Reshaping a nanobody against a bacterial macro domain protein

The starting design is a 126-residue nanobody that sits with its CDR1 and CDR3 loops against a surface, itself made mostly of loops, on a bacterial macro domain-containing protein. The structures, and whether each change helps or hurts binding, are computational predictions that no measurement has checked.

Target sequence: MTHEISVGEIFVFGSNEAGRHGKGAALHAVKNYGAVRGCGFGLQGQSFAIPTKDKTITTLSIDRIRTYVDRFIDFARSNPDMRFFVTALGTGLAGLSHTDMAPLFAKAPDNCRLPPEWVEILAATERH

Starting nanobody: EVQLLESGGGLVQPGGSLRLSCAASGFSIYWFTMSWVRQAPGKGPEWVSGISGPVDITYYADSVQGRFTISRDNSKNTLYLQMNSLRAEDTAVYYCARGLGLFNPGGGVPYRILSRGQGTLVTVSS

Predicted structure:
């Protein structure tokens, strides 16, 4: 598999709004990329948190996740000298599918490296 | 186009004060760990002070602790360094830097500079 983070890339992971970072990719981000407990959204160390669950660890609606993803995309577009390794956030503990999540990243700039499954879904959508 | 423009340097007597400014454009300083790095003539770069975002946690090198104060104004996208009780060994070109990570955190990711400005010269001499 070639979907591995490279040196200098920002680890983009799924979080909860409270920033508990207790399991899965969020715990991995604390241990390895400087993620900060208590920070549910945004740049932290060499990682970026995007909430997919609320403070009670209940999965957010797609519309609410979209607002956070849009803020991430704006950040990525405004920082073209940075590179973002986007995990398949939302598809693990939050229980969403790749077909739910991939469309949210349709406008991601080219400094965002998306999961291969999402690239395929987005490419299929554009073949109209 | 990330730009960092330092100003406020000059000639000052020992014991004096200066305030450096760094105007940032092309990005928001809010999210980043911003820092000051200095380079004395004929020496390598030396980290001076940092302030993490989005929470304003400040860090200082031992050599400046208690004399220098880092701050920022996010609404003006500007970083500051207030330098008091200046000494001859503070003579250097001072650079503003945009970076990632935390300064000397236990078990954390090391601070990494992404970009820095052109610098402003501070000379401390009688």
């Amino acid at each position: 598999m070639t979907h591995e983070i490279s040196v200098g890339e920002i680890f983009v992971f799924g979080s909860n709004e409270a920033g508990r970072h207790g399991k899965g990719a969020a715990l991995h981000a604390v241990k390895n990329y400087g993620a900060v407990r208590g920070c549910g959204f945004g740049l932290q160390g060499q990682s970026f948190a995007i909430p997919t669950k609320d403070k009670t660890i209940t999965t957010l609606s797609i519309d609410r996740i979209r607002t956070y993803v849009d803020r991430f995309i704006d950040f990525a577009r405004s920082n073209p000298d940075m590179r973002f390794f986007v995990t398949a956030l939302g598809t693990g503990l939050a229980g969403l599918s790749h077909t739910d999540m991939a469309p949210l990243f349709a406008k991601a700039p080219d400094n965002c490296r998306l999961p291969p499954e999402w690239v395929e879904i987005l490419a299929a959508t554009e073949r109209h | 186009e990330v730009q960092l423009l330092e100003s406020g340097g000059g000639l000052v007597q020992p014991g004096g004060s200066l305030r450096l400014s760094c105007a940032a454009s092309g990005f928001s300083i809010y999210w980043f760990t911003m820092s000051w790095v200095r380079q004395a003539p004929g020496k390598g770069p030396e980290w001076v002070s940092g302030i993490s975002g989005p929470v304003d946690i400040t860090y200082y090198a031992d050599s400046v602790q208690g004399r220098f104060t880092i701050s920022r104004d996010n609404s003006k996208n500007t970083l500051y360094l207030q330098m008091n009780s200046l000494r001859a060994e503070d003579t250097a070109v001072y650079y503003c830097a945009r970076g990632l990570g935390l300064f000397n955190p236990g078990g954390g990711v090391p601070y990494r500079i992404l970009s820095r400005g052109q610098g402003t010269l501070v000379t401390v001499s009688s």

Numbering runs sequentially along each chain and follows no antibody scheme. In CDR1, Trp31 lies against target Phe41, Gly42, Leu43 and Phe75, while Phe32 meets target Leu43, Phe75 and Met82. In CDR3, Arg98 forms a salt bridge with target Asp81, and Arg112 hydrogen-bonds to the backbone of target Gly8. Binder Leu100 touches target Leu43, Gln46 and Met82, Val109 touches target Tyr33 and Gln46, and Leu114 rests on target Met82.

Would Gly101Pro + Asn104Gly + Pro110Thr make predicted binding worse or better? In CDR3, Gly101 grazes target Gly45, Pro110 grazes target Gln46, and Asn104 has no lasting partner. The prediction is better, and this mutant becomes the running best. The nanobody shifts: Pro101 settles on target Gly45, Pro54 reaches target Gln44, and Phe103 meets target Tyr33 and Gly34. Leu100 and Val109 leave target Gln46, and Val109 also leaves target Tyr33. Relocating proline and glycine probably reshapes the loop, but this mutant cannot apportion the credit.

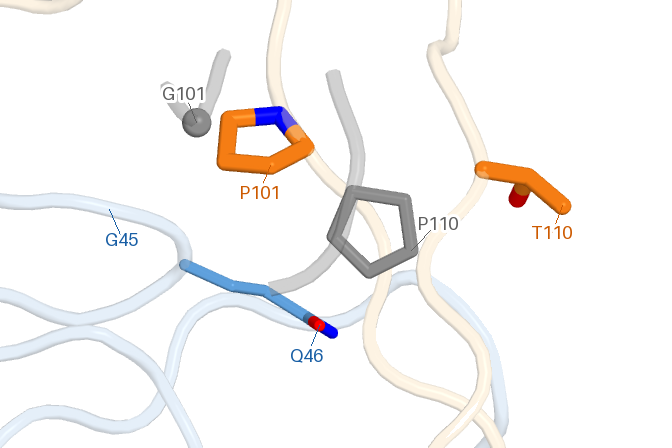
Gly101Pro + Pro110Thr beside target Gly45 and Gln46, with old side chains gray, new ones orange and target residues blue. In every panel, a dashed line is a polar contact in that particular model; a bond that most other predictions lack is treated as absent in the text.

Should Pro54Gly be avoided? Pro54, in CDR2, rests against target Gln44. Yes, predicted binding drops sharply, and the mutant has no reliable placement on the target. Trading a rigid ring for the most flexible residue may both loosen the loop and remove contact surface.

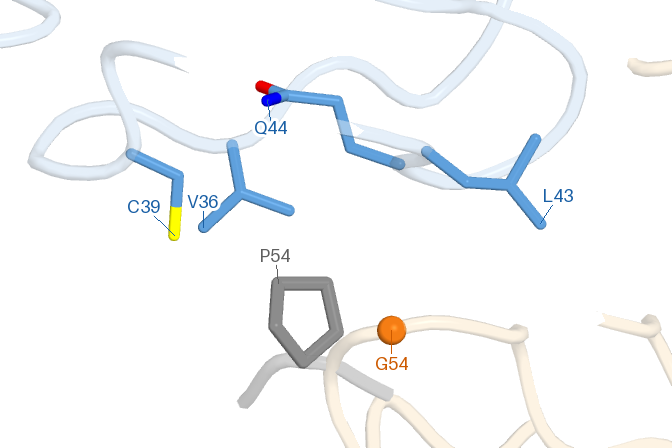
Pro54Gly beside target Val36, Cys39, Leu43 and Gln44.

Is Val55Gly likely to make the binder stickier? This CDR2 valine only brushes target Val36 and Cys39. No, it is predicted to be far less sticky, with no dependable bound arrangement. Such light contacts hardly explain so large a loss, so the branched valine may also help shape the loop.

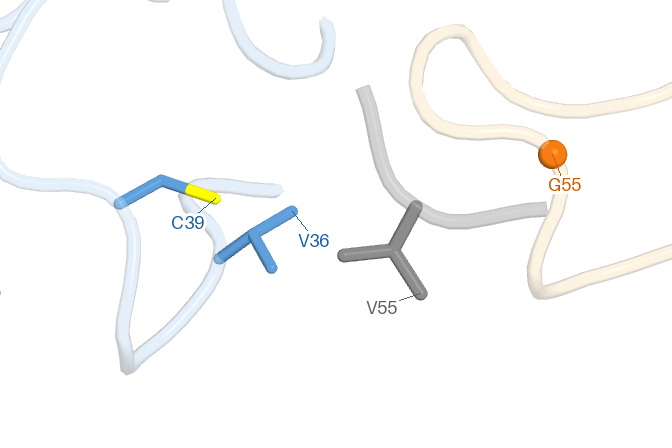
Val55Gly, overlaid on the earlier design's pose, near target Val36 and Cys39.

Does Phe32Asp represent an improvement in predicted binding? The CDR1 ring lies against target Leu43, Phe75 and Met82. No, it is a large regression, and no trustworthy complex emerges. These partners are hydrophobic and probably cannot repay the cost of stripping water from a carboxylate.

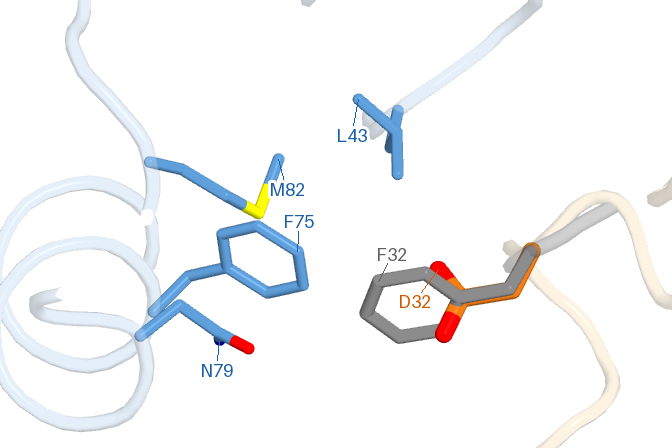
Phe32Asp, overlaid on the earlier design's pose, near target Leu43, Phe75, Asn79 and Met82.

Hypothetically, would Phe103Ser make binding worse or better? Phe103, in CDR3, covers target Asn32, Tyr33, Gly34 and Gln46, and its backbone hydrogen-bonds to that glutamine. Far worse, by prediction, with the nanobody's position left uncertain. Serine offers the same backbone, so the likely cause is losing the broad aromatic face.

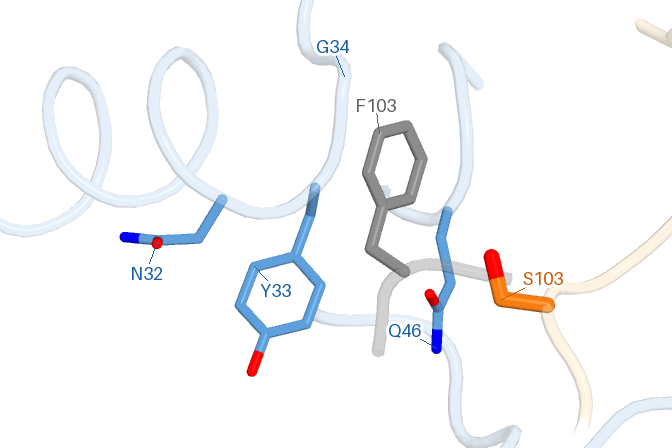
Phe103Ser, overlaid on the earlier design's pose, near target Asn32, Tyr33, Gly34 and Gln46.

Should Arg112Tyr be avoided? In the running best, this CDR3 arginine hydrogen-bonds to the backbone of target Asp81. Not necessarily: it is predicted to be about neutral, though it is not carried forward. Tyrosine finds no stable partner, which suggests that the hydrogen bond adds little.

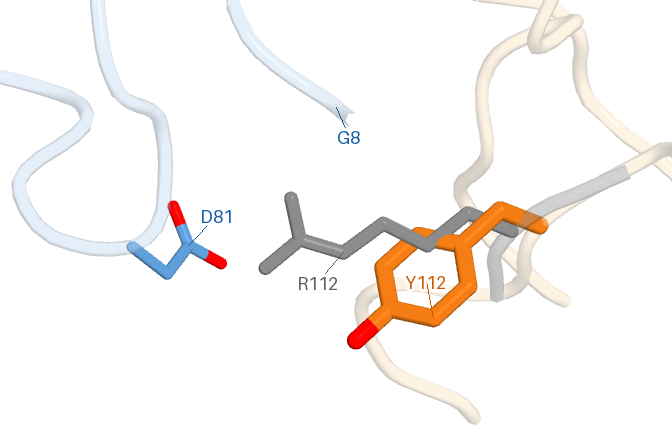
Arg112Tyr beside target Gly8 and Asp81.

Is Phe32Gln likely to make the binder stickier? It puts an amide in place of the ring touching target Leu43, Phe75 and Met82. No, it is expected to be much less sticky, and it docks nowhere convincingly. Glutamine is uncharged, so polarity even without charge seems to suit this patch poorly.

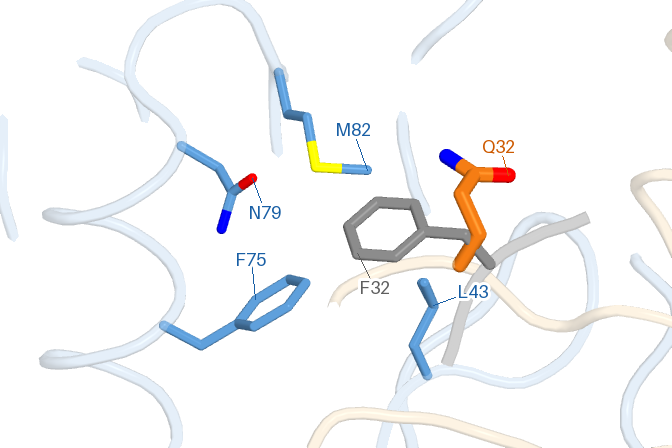
Phe32Gln beside target Leu43, Phe75, Asn79 and Met82.

Does Gly99Ser represent an improvement in binding? Gly99, in CDR3, makes no persistent contact with the target. Yes, it is a predicted improvement and becomes the running best. Serine makes no such contact either, so contacts do not explain the gain. It may restrain the loop by allowing fewer backbone shapes than glycine.

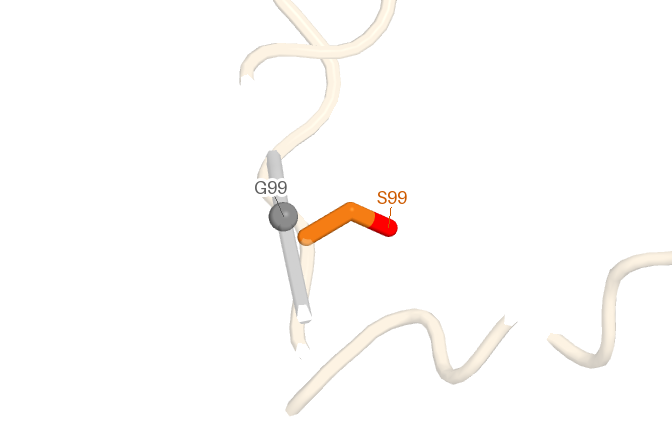
Gly99Ser, with no target residue near enough to draw.

Would Phe32Asp + Val55Ile + Leu100Phe make binding worse or better? Phe32 meets target Leu43, Phe75 and Met82, Val55 now rests on target Val36, and Leu100 on target Ile10. The prediction is far worse, with no settled binding position. Phe32Asp was already very damaging alone and could account for this, so the other two replacements cannot be judged.

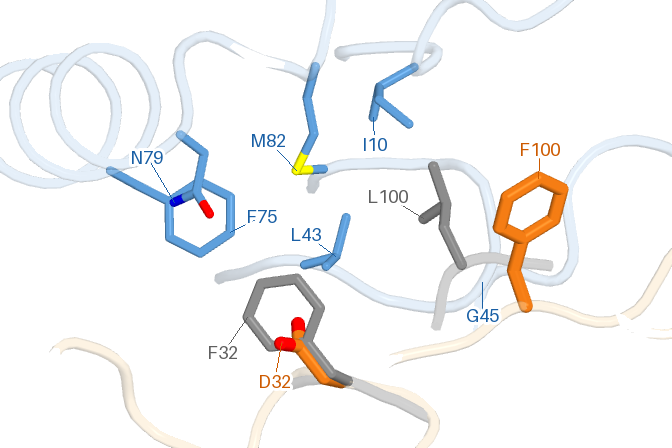
Phe32Asp + Leu100Phe, overlaid on the earlier design's pose, near target Ile10, Leu43, Gly45, Phe75, Asn79 and Met82.

Should Phe32Glu be avoided? The ring being replaced still lies against target Leu43, Phe75 and Met82. Yes, computed binding drops steeply, and the complex becomes uncertain. Glutamate reaches farther than aspartate, but presumably brings the same unwelcome charge to an oily surface.

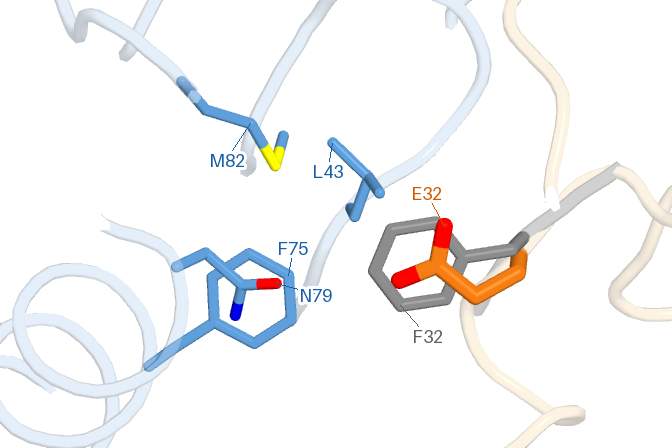
Phe32Glu, overlaid on the earlier design's pose, near target Leu43, Phe75, Asn79 and Met82.

Is Phe32Met likely to make the binder stickier? A sulfur-containing chain takes over from the ring at target Leu43, Phe75 and Met82. Yes, this mutant is predicted to be stickier and becomes the running best. Met32 retains only the contact with target Met82, so contacts alone do not explain the gain. Set beside aspartate, glutamate and the similarly sized glutamine, it suggests that the position needs a nonpolar side chain, and that a flexible one may fit more easily than a ring.

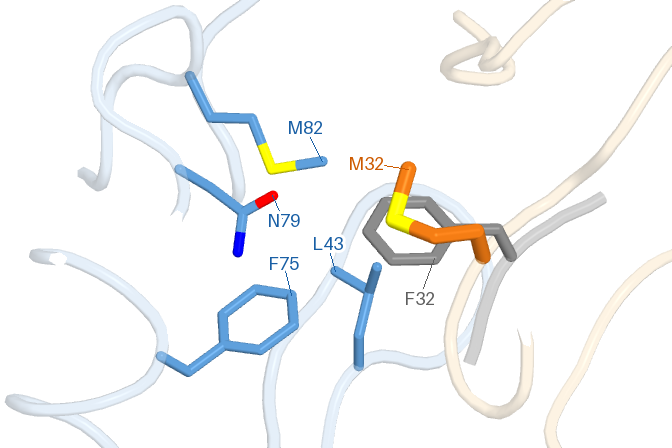
Phe32Met beside target Leu43, Phe75, Asn79 and Met82.

Does Pro54Trp + Pro101Lys + Phe103His represent an improvement? Pro54 touches target Cys39 and Gln44, and Pro101 touches target Gly45. Phe103 spans target Asn32, Tyr33, Gly34, Gly45 and Gln46, keeping its backbone hydrogen bond. No, it is a large predicted regression, without a credible bound structure. Losing two rigid prolines, adding bulk and charge, or making the ring more polar could each be responsible.

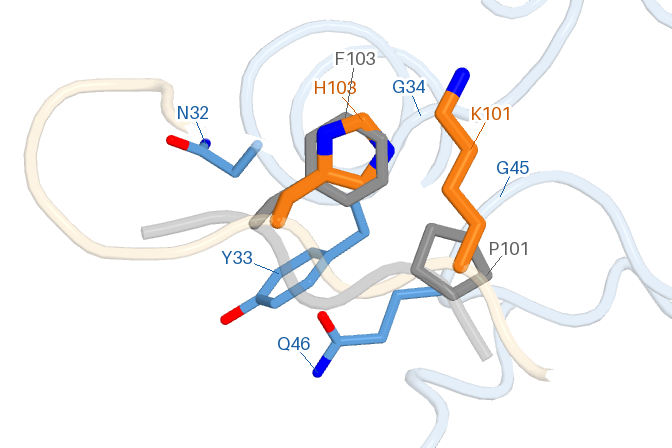
Pro101Lys + Phe103His beside target Asn32, Tyr33, Gly34, Gly45 and Gln46.

Hypothetically, would Tyr111Phe make binding worse or better? Tyr111, in CDR3, has no consistent target partner. Modelled binding is better, and this mutant becomes the running best. Phe111 has no partner either, but binder Val55 regains its contact with target Val36. Removing the hydroxyl may act indirectly, by changing how the loops sit.

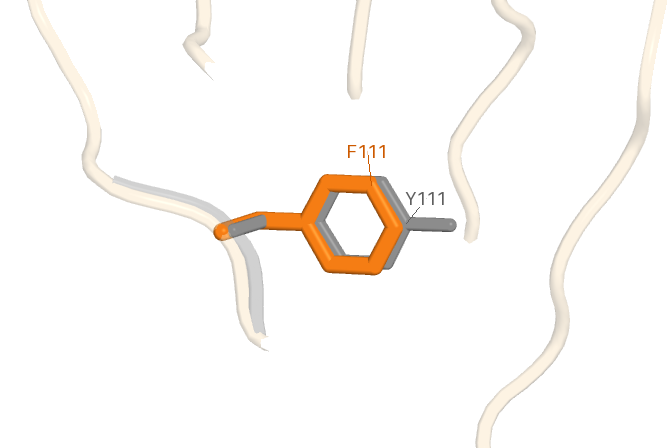
Tyr111Phe, with no target residue near enough to draw.

Should Pro54Ser be avoided? This CDR2 proline now leans on target Cys39. Yes, predicted binding falls a long way. Ser54 gains a hydrogen bond to the backbone of target Leu43, while binder Leu114 loses target Met82. As with glycine, the likely problem is the missing ring, whose stiffness and nonpolar surface a new hydrogen bond seems unable to replace.

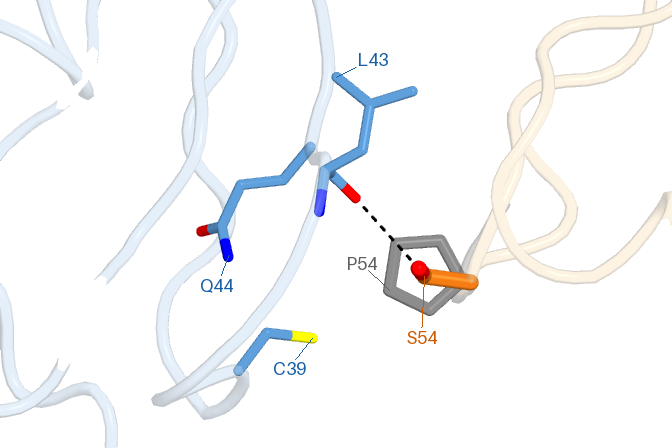
Pro54Ser beside target Cys39, Leu43 and Gln44.

Is Pro101Ala likely to make the binder stickier? The CDR3 proline sits against target Gly45. No, it is predicted to be less sticky. Alanine loses that contact and only skims target Gln46. Glycine leaves the target's backbone exposed, and proline probably fits against it while steadying CDR3.

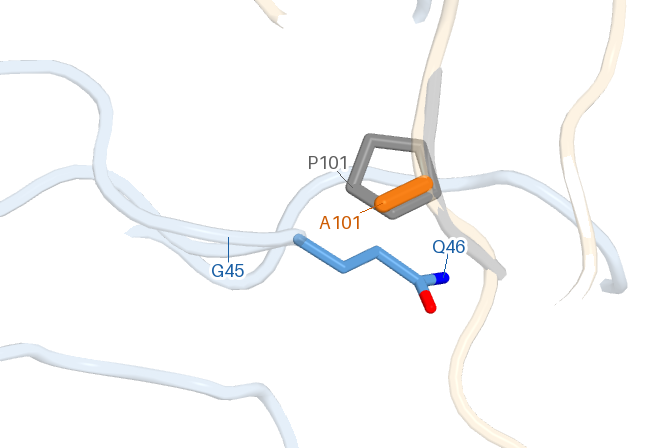
Pro101Ala beside target Gly45 and Gln46.

Does Leu114Tyr represent an improvement? Leu114, in CDR3, rests on target Met82. No, predicted binding is about the same, and leucine stays. Tyrosine touches target Asp81 as well as Met82, and binder Leu100 and Leu102 pick up target Gln46, but Trp31 loses target Leu43. The gains and the loss may cancel.

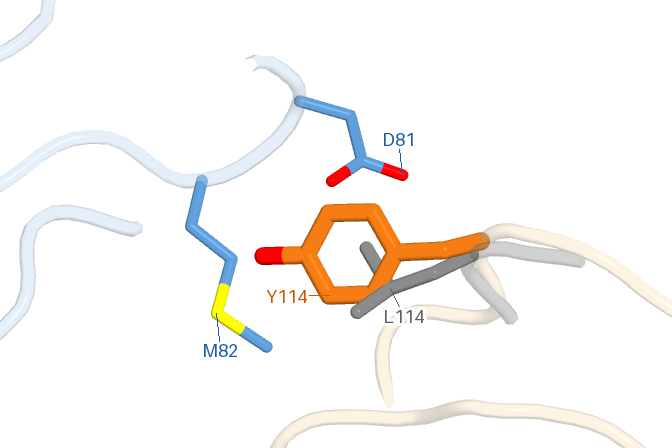
Leu114Tyr beside target Asp81 and Met82.

The best design overall carries Phe32Met + Gly99Ser + Gly101Pro + Asn104Gly + Pro110Thr + Tyr111Phe. It is predicted to bind far better than the start, and its interface is modelled with confidence.

Final nanobody: EVQLLESGGGLVQPGGSLRLSCAASGFSIYWMTMSWVRQAPGKGPEWVSGISGPVDITYYADSVQGRFTISRDNSKNTLYLQMNSLRAEDTAVYYCARSLPLFGPGGGVTFRILSRGQGTLVTVSS

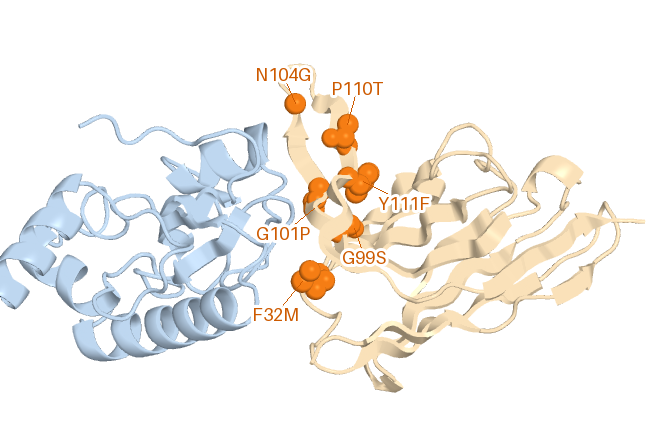
The whole final complex, with the target pale blue, the binder pale orange and side chains that differ from the start as orange spheres.

Against this target, the predictions favor a largely nonpolar interface on well-shaped loops. Binder position 32 needs a hydrophobic side chain by target Met82, with methionine the best of those tried. Phe103 supplies an aromatic face to target Tyr33, Gly34, Gly45 and Gln46. Proline is favored at 54, by target Cys39, and at 101, by target Gly45, and valine is preferred to glycine at 55, by target Val36. Ser99 and Phe111 help without lasting contacts of their own, while positions 112 and 114 tolerate tyrosine without benefit.

The final interface also has Trp31 on target Phe41, Gly42, Leu43 and Phe75, Arg98 bonded to target Asn79 and Asp81, Leu100 on target Ile10, and Leu102 on target Gly8, though none of these binder residues is tested alone. The predictions argue against acidic or polar side chains at 32, serine at 103, glycine at 55, and giving up the proline at 54 or 101.